The target is a glyoxalase-like domain-containing protein from Caenispirillum, possibly just one domain of it, and the binder is a 113-residue nanobody. Every structure and outcome here is a computational prediction, not a measurement.

Target sequence: MHVLKSWVRVFCDTKAAEDVIDFYRGLTGGELTLSYGYKERRVRMAGISSPNLSVMVVAGDAAARKPFESVRLTLEVDDLAAVEKAFTYIGGEVLERAEGALFVRHPDGTLAEYVRHGGSAKAAVPAAAADQDGGGAS

Starting design: DVQLQASGGGSVQAGGSLRLSCVASQNVYTFFSVGWYRQVPGSQRERVALISDVFTDYAGSVEGRFTISRDNAKNSIYLQMNNLKPEDSAVYYCRAQGRRSYWGQGTQVTVSS

Structure prediction before any mutation:
């Protein structure tokens, strides 16, 4: 079990999402490498990757995104089940399970979203694609 | 790389309609979002319409008159423009937000009074 990628989260309205993505792409020199969403919650995620800073843009109207705003990190992992098993040793409290994701409280109180790399078509997709029902993580 | 080709511009009288088309080299729902922008000489490019799988947004000046849509079978993005006004005259560009920002070539829309 390994954390493969980590993302600092930033939050914006849906109509600002394009400008925010453009800003972080320009700031980091990176590319959008991960895109997914929580359709029923009307929130969309765009991960901008670079060697020194990776940023997850969380886009939705204010009411829709508010439950997500306390989550500080997105962590891409190779195996969600292995991560959950490791919590029995290292600490960590699963607060909610979604398809292809866990929402977790770390022992220091940090809230994080864990997503599976490449295993589910829903959680990890190529950055060039906005995925309706889950493309691969690659 | 992603290629976008916009078409459907032309001249119409005020009150008329046009439909802009943009053909992508890949399925359009695989982008984070797709949209239409316009630019008049001397001004910055402005967003006209945006669509993703969870939201659609329009500039206030076109809301109720313009409709953005996607056609998965044709890898295409459309902008239906109804009740056109002279102030809608501009070069229109389609955009796809994927790994990078991809832009089509512009198509001119001219609305005469």

Numbering is sequential along each chain, with no antibody scheme applied. Mutations are always in the binder, and the residues they contact are the target's.

The starting design sits across a target helix and the neighboring strands. In CDR1, F32 rests on target A17, I21, R44 and A46, while S33 hydrogen-bonds to E18. CDR2 lies against target T14, E18, K39 and R44. In CDR3, R95 forms salt bridges with target E18 and D22, and R99 forms one with E31.

Problem 1. T30 in CDR1 has no stable contact, while D53 in CDR2 lies against target R44 in a salt bridge. What do T30K and D53W do?

Solution. The calculation disfavors this mutant and cannot place it reliably. Trading arginine's charge partner for a bulky ring is a plausible cause, though T30K may contribute.

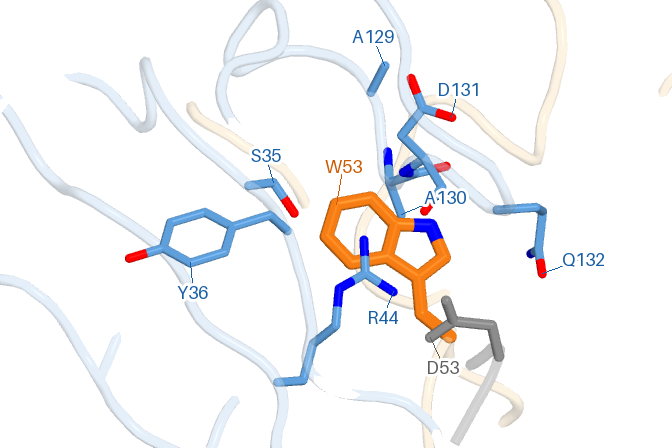
D53W is overlaid on the earlier pose near target S35, Y36 and R44, with the old side chain gray, the new one orange and target residues blue. Only one of the repeated predictions is pictured each time, with dashes for its possible hydrogen bonds; the description keeps to bonds found in a majority of the models.

Problem 2. F55 in CDR2 touches target T14. Q97 in CDR3 hydrogen-bonds to E18 and R25 and lies against E18 and I21. How do F55W and Q97N fare?

Solution. The modelled interface improves, making this the running best. W55 extends to target R44 and A59, and the shorter N97 keeps both hydrogen bonds but leaves I21. Binder D57 gains a salt bridge with target K15. Broader packing may help, but neither mutation is tested alone.

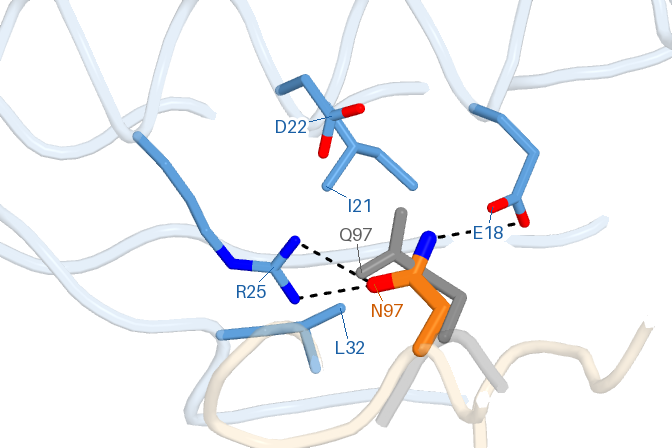
Q97N is shown with target E18, I21 and R25.

Problem 3. F32 covers target A17, I21 and R44 through A46, and S101 in CDR3 only grazes R25. What follows from F32Y and S101R?

Solution. The prediction is essentially unchanged, so the running best stays. In a shifted pose, Y32 exchanges target A17 and M45 for L32, and R101 forms a salt bridge with D22. An extra charge pair does not guarantee a gain.

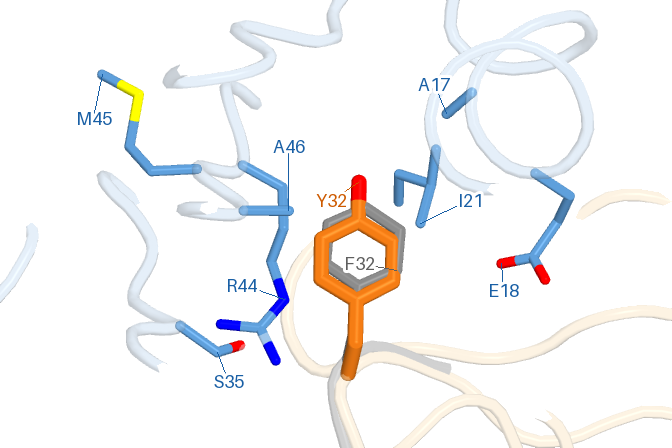
F32Y is shown with target A17, I21, R44 and A46.

Problem 4. S33 hydrogen-bonds to target E18, and D53 now just brushes K39 and R44. What is predicted for S33L with D53Y?

Solution. A large loss, with no dependable binding arrangement. Leucine cannot donate serine's hydrogen bond. Since D53 has little contact to lose here, any harm from tyrosine more likely reflects its bulk.

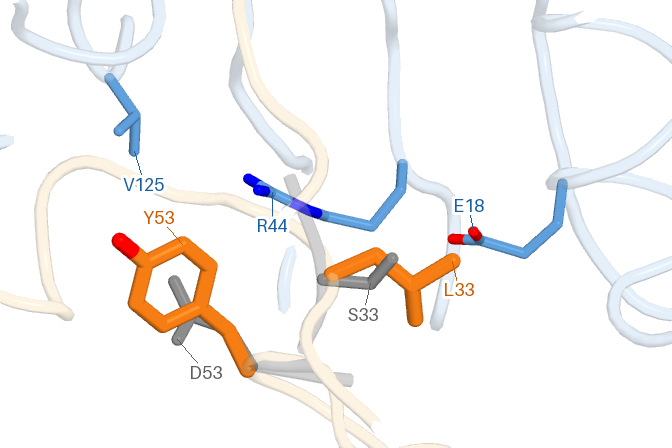
S33L and D53Y are overlaid on the earlier pose near target E18 and R44.

Problem 5. N97 hydrogen-bonds to target E18 and R25. R99 pairs with E31 by charge and with L32 backbone to backbone. How do N97K and R99W compare?

Solution. They are strongly disfavored, and the binder's position becomes uncertain. Lysine may be repelled by target R25, and tryptophan cannot form a salt bridge with E31.

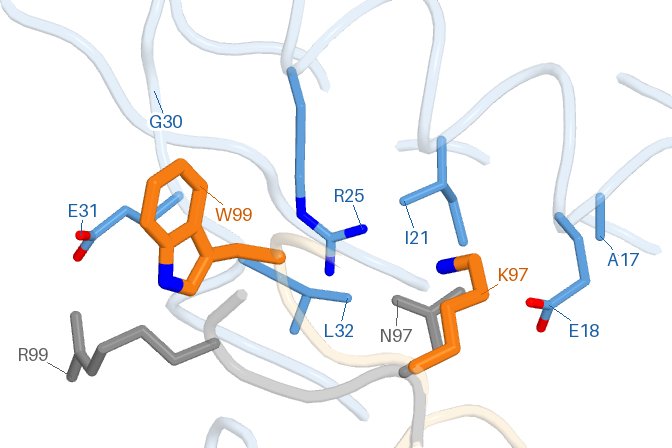
N97K and R99W are overlaid on the earlier pose near target E18, R25 and E31.

Problem 6. V28 in CDR1 makes no lasting contact, and L50 in CDR2 leans on target E18. What happens with V28I and L50Y?

Solution. A predicted gain gives a new running best. I28 still has no steady contact, but Y50 stays against E18 and hydrogen-bonds to the backbone of target T14. As the pose shifts, framework Y37 also bonds to E18. Tyrosine's reach and hydroxyl are the likelier explanation, although V28I could act indirectly.

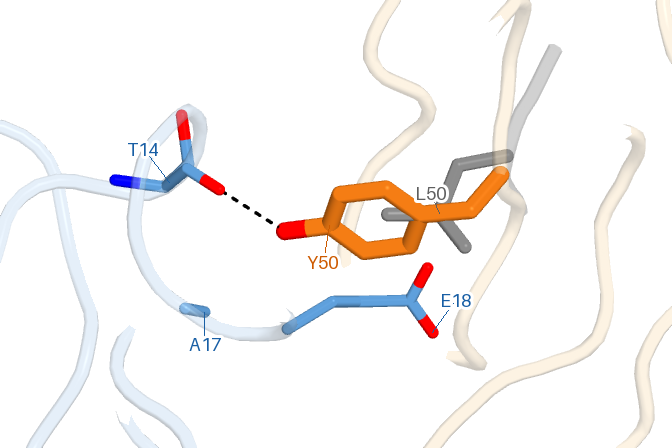
L50Y is shown with target T14, A17 and E18.

Problem 7. Y50 spans target T14 and E18, and R99 holds E31 and L32. What do Y50N and R99W do?

Solution. The modelled interface deteriorates sharply, leaving no trustworthy pose. Asparagine is probably too short to replace tyrosine. R99W also appeared in mutant 5, which casts suspicion on it without isolating it.

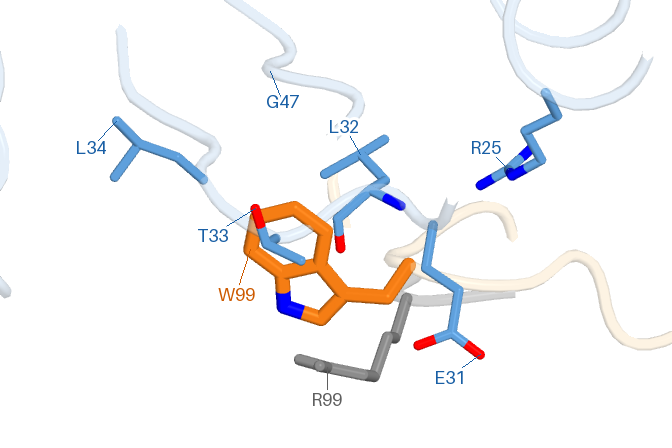
R99W is overlaid on the earlier pose near target R25, E31 and L32.

Problem 8. S52 in CDR2 scarcely reaches target R44, while W55 covers T14, R42 through R44, A59 and G60. How do S52N and W55F fare?

Solution. The calculation favors the pair, which becomes the running best. The pose shifts, N52 settles against target R44, and F55 retains T14, R44 and A59. Asparagine may fill space beside R44, but the contacts do not fully explain the gain. Tryptophan's larger footprint is apparently dispensable.

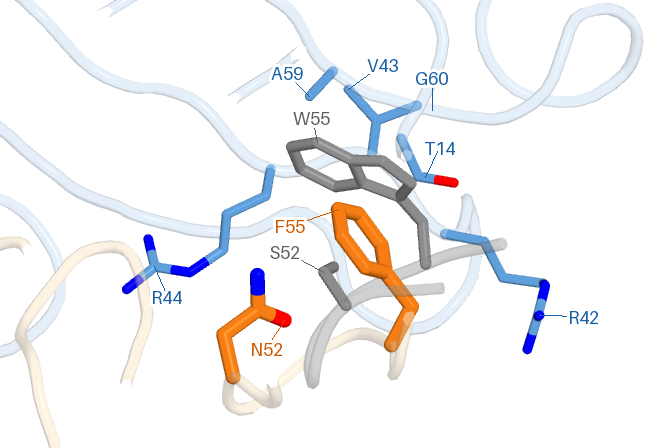
S52N and W55F are shown with target T14, R44 and A59.

Problem 9. F31 in CDR1 touches target V125 and bonds through its backbone to R44, which N52 also contacts. What follows from F31V and N52L?

Solution. The predicted loss is large. L52 still meets R44, but V31 has no stable contact in the altered pose. The aromatic ring may help hold CDR1 in place, though losing the polar amide at 52 could also matter.

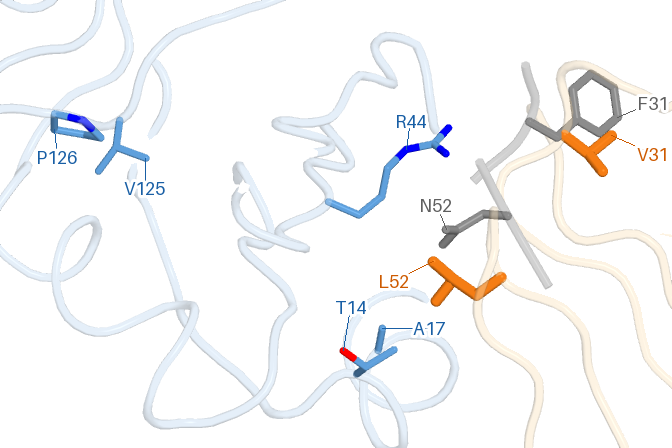
F31V and N52L are shown with target R44 and V125.

Problem 10. F32 rests on target A17, I21, R44, A46 and A59, beside the hydrogen bond from S33 to E18. What about F32P and S33Y?

Solution. This mutant is disfavored by the calculation. The binder moves, and P32 touches target L32, S35 and V125 instead. Y33 lies against E18 and I21 without the hydrogen bond. Proline probably cannot fill the largely nonpolar patch that phenylalanine covers.

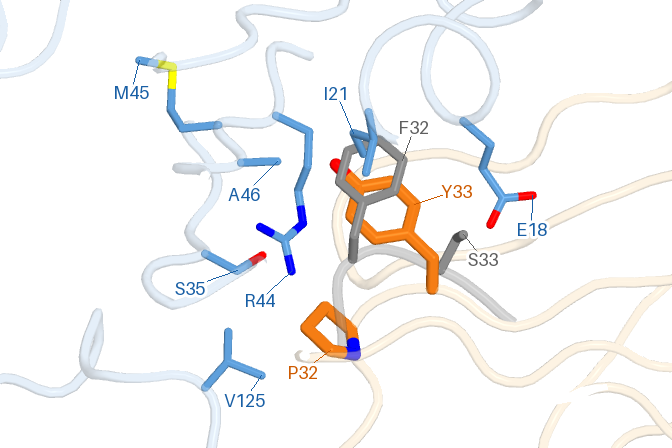
F32P and S33Y are shown with target E18, I21, R44 and A46.

Problem 11. F32 occupies that same patch, and R95 forms salt bridges with target E18 and D22, near the like-charged R25. How do F32Y and R95N compare?

Solution. The prediction drops steeply and yields no reliable placement. F32Y was tolerated in mutant 3, albeit in another background, so removing the positive charge at 95 is the likelier cause.

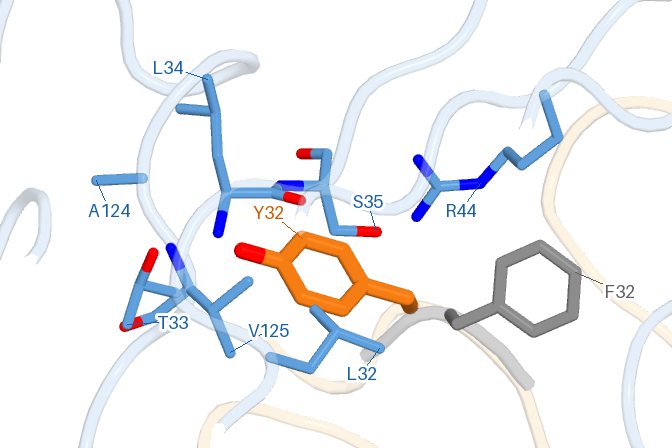
F32Y is overlaid on the earlier pose near target L32, S35 and R44.

Problem 12. D53 again forms a salt bridge with target R44, and R100 in CDR3 forms one with E31. What is predicted for D53W with R100N?

Solution. They are heavily disfavored, and the model cannot settle on a pose. Both mutations remove a charge partner, so either or both could be responsible.

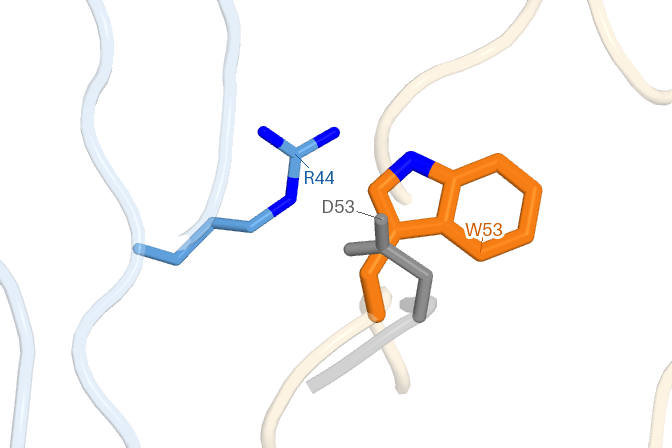
D53W is overlaid on the earlier pose near target R44.

Problem 13. D57 in CDR2 hydrogen-bonds to target T14 and the K15 backbone, and pairs with K15's charge despite nearby D13. R100 pairs with E31. What do D57G and R100Q do?

Solution. The modelled interface deteriorates greatly. In a shifted pose, G57 holds no steady contact, and Q100 keeps a hydrogen bond to E31 without the salt bridge. Losing aspartate's network probably matters, as may the lost charge at 100.

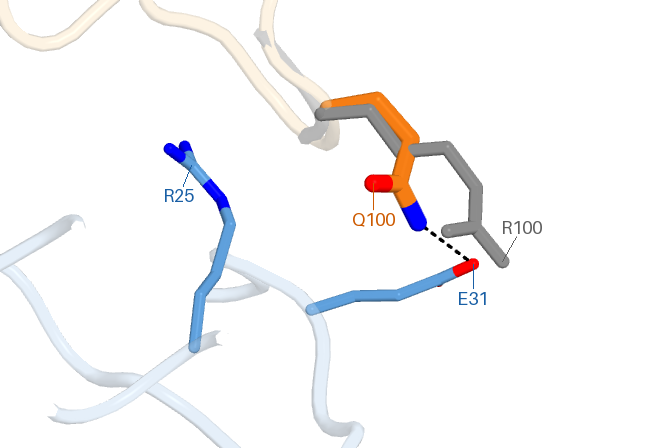
R100Q is shown with target R25 and E31.

Problem 14. D53 pairs with target R44, and F55 lies on T14, R44 and A59. How do D53Y and F55L fare?

Solution. A large predicted loss results, with the binder's placement unresolved. Every mutant with an aromatic at 53 has behaved this way, suggesting poor tolerance of bulk there. Leucine may also cover less surface than a ring at 55.

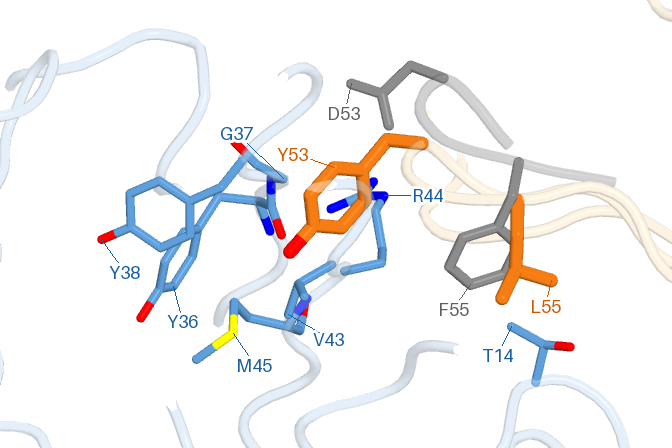
D53Y and F55L are overlaid on the earlier pose near target T14, V43 and R44.

Problem 15. V54 in CDR2 nestles among target G37, K39 and R42 through R44, while R99 contacts E31, L32 and A127. What follows from V54Q and R99Y?

Solution. The calculation strongly disfavors them and finds no convincing pose. Glutamine may be too long and polar for valine's niche, and tyrosine, like tryptophan, offers target E31 no positive charge.

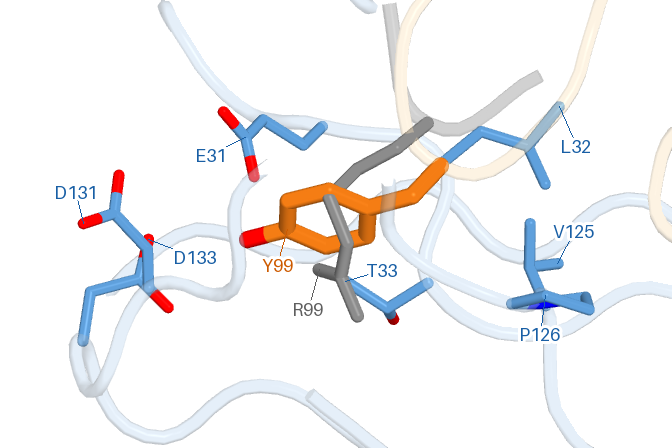
R99Y is overlaid on the earlier pose near target E31 and L32.

Problem 16. D57 bonds to target T14 and K15, and S101 has only marginal contact with R25. What happens with D57H and S101Y?

Solution. The modelled interface deteriorates. The pose moves and H57 merely touches K15, while Y101 lies on D22 and R25 and hydrogen-bonds to D22. Binder Y37 and R47 lose their hydrogen bonds to the helix. The new contacts apparently do not repay the lost polar network.

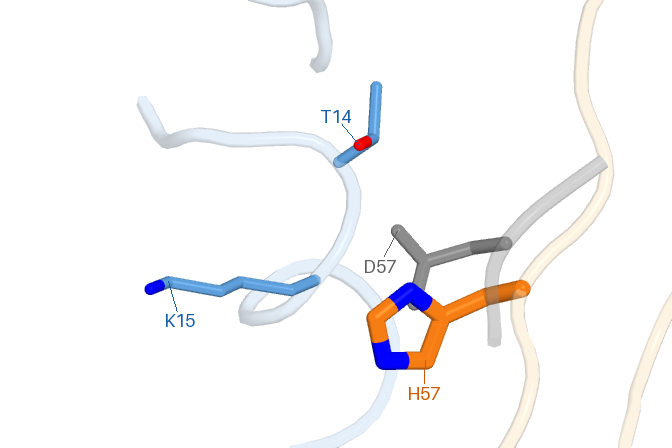
D57H is shown with target T14 and K15.

Problem 17. Y58 in CDR2 and G98 in CDR3 bond through their backbones to target K15 and R25, respectively. How do Y58T and G98S compare?

Solution. The prediction holds roughly level, and the running best stays. S98 keeps its bond, which needs no particular side chain. With a shift in pose, T58 only skims K15 and binder D57 loses its salt bridge, so that charge pair alone seems not to be essential.

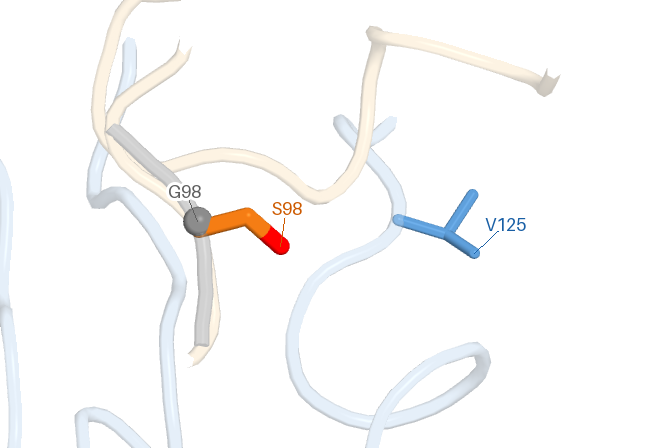
G98S is shown with target V125.

The best design overall is mutant 8, which carries V28I, L50Y, S52N and Q97N, with position 55 back to phenylalanine. The calculation favors it greatly over the start and models its interface with confidence.

Final design: DVQLQASGGGSVQAGGSLRLSCVASQNIYTFFSVGWYRQVPGSQRERVAYINDVFTDYAGSVEGRFTISRDNAKNSIYLQMNNLKPEDSAVYYCRANGRRSYWGQGTQVTVSS

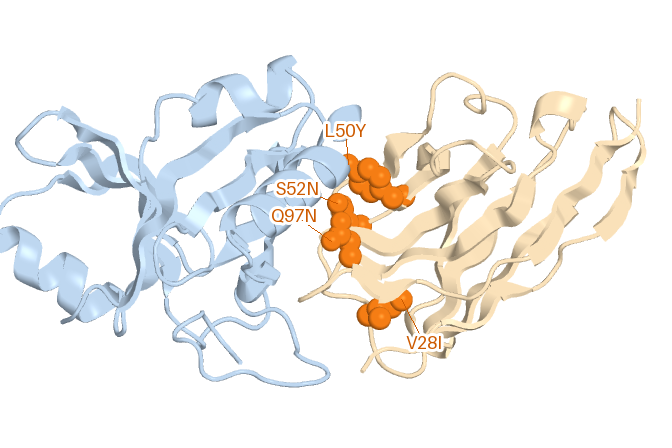
The final complex shows the target in pale blue, the binder in pale orange and the side chains that differ from the start as orange spheres.

Because mutations come in pairs, preferences at single positions remain inferences. Along the target helix, the predictions favor hydrogen bonds to E18 from binder S33, Y37 and N97, with R95 balancing target E18 and D22. Binder Y50 and D57 supply polar contacts around target T14 and K15. An aromatic at binder 32 suits the patch around target A17, I21 and A46, and F31 appears worth keeping. Around target R44, they favor compact N52, D53 and V54 beside an aromatic at 55. Target E31 is best met by arginines at binder 99 and 100.

The predictions argue against aromatics at binder 53 or 99, larger residues at 33, proline at 32, and removing the charge at 95 or the hydrogen bonds at 57. Extra contacts from position 101 bring no net predicted gain in the pairs tried.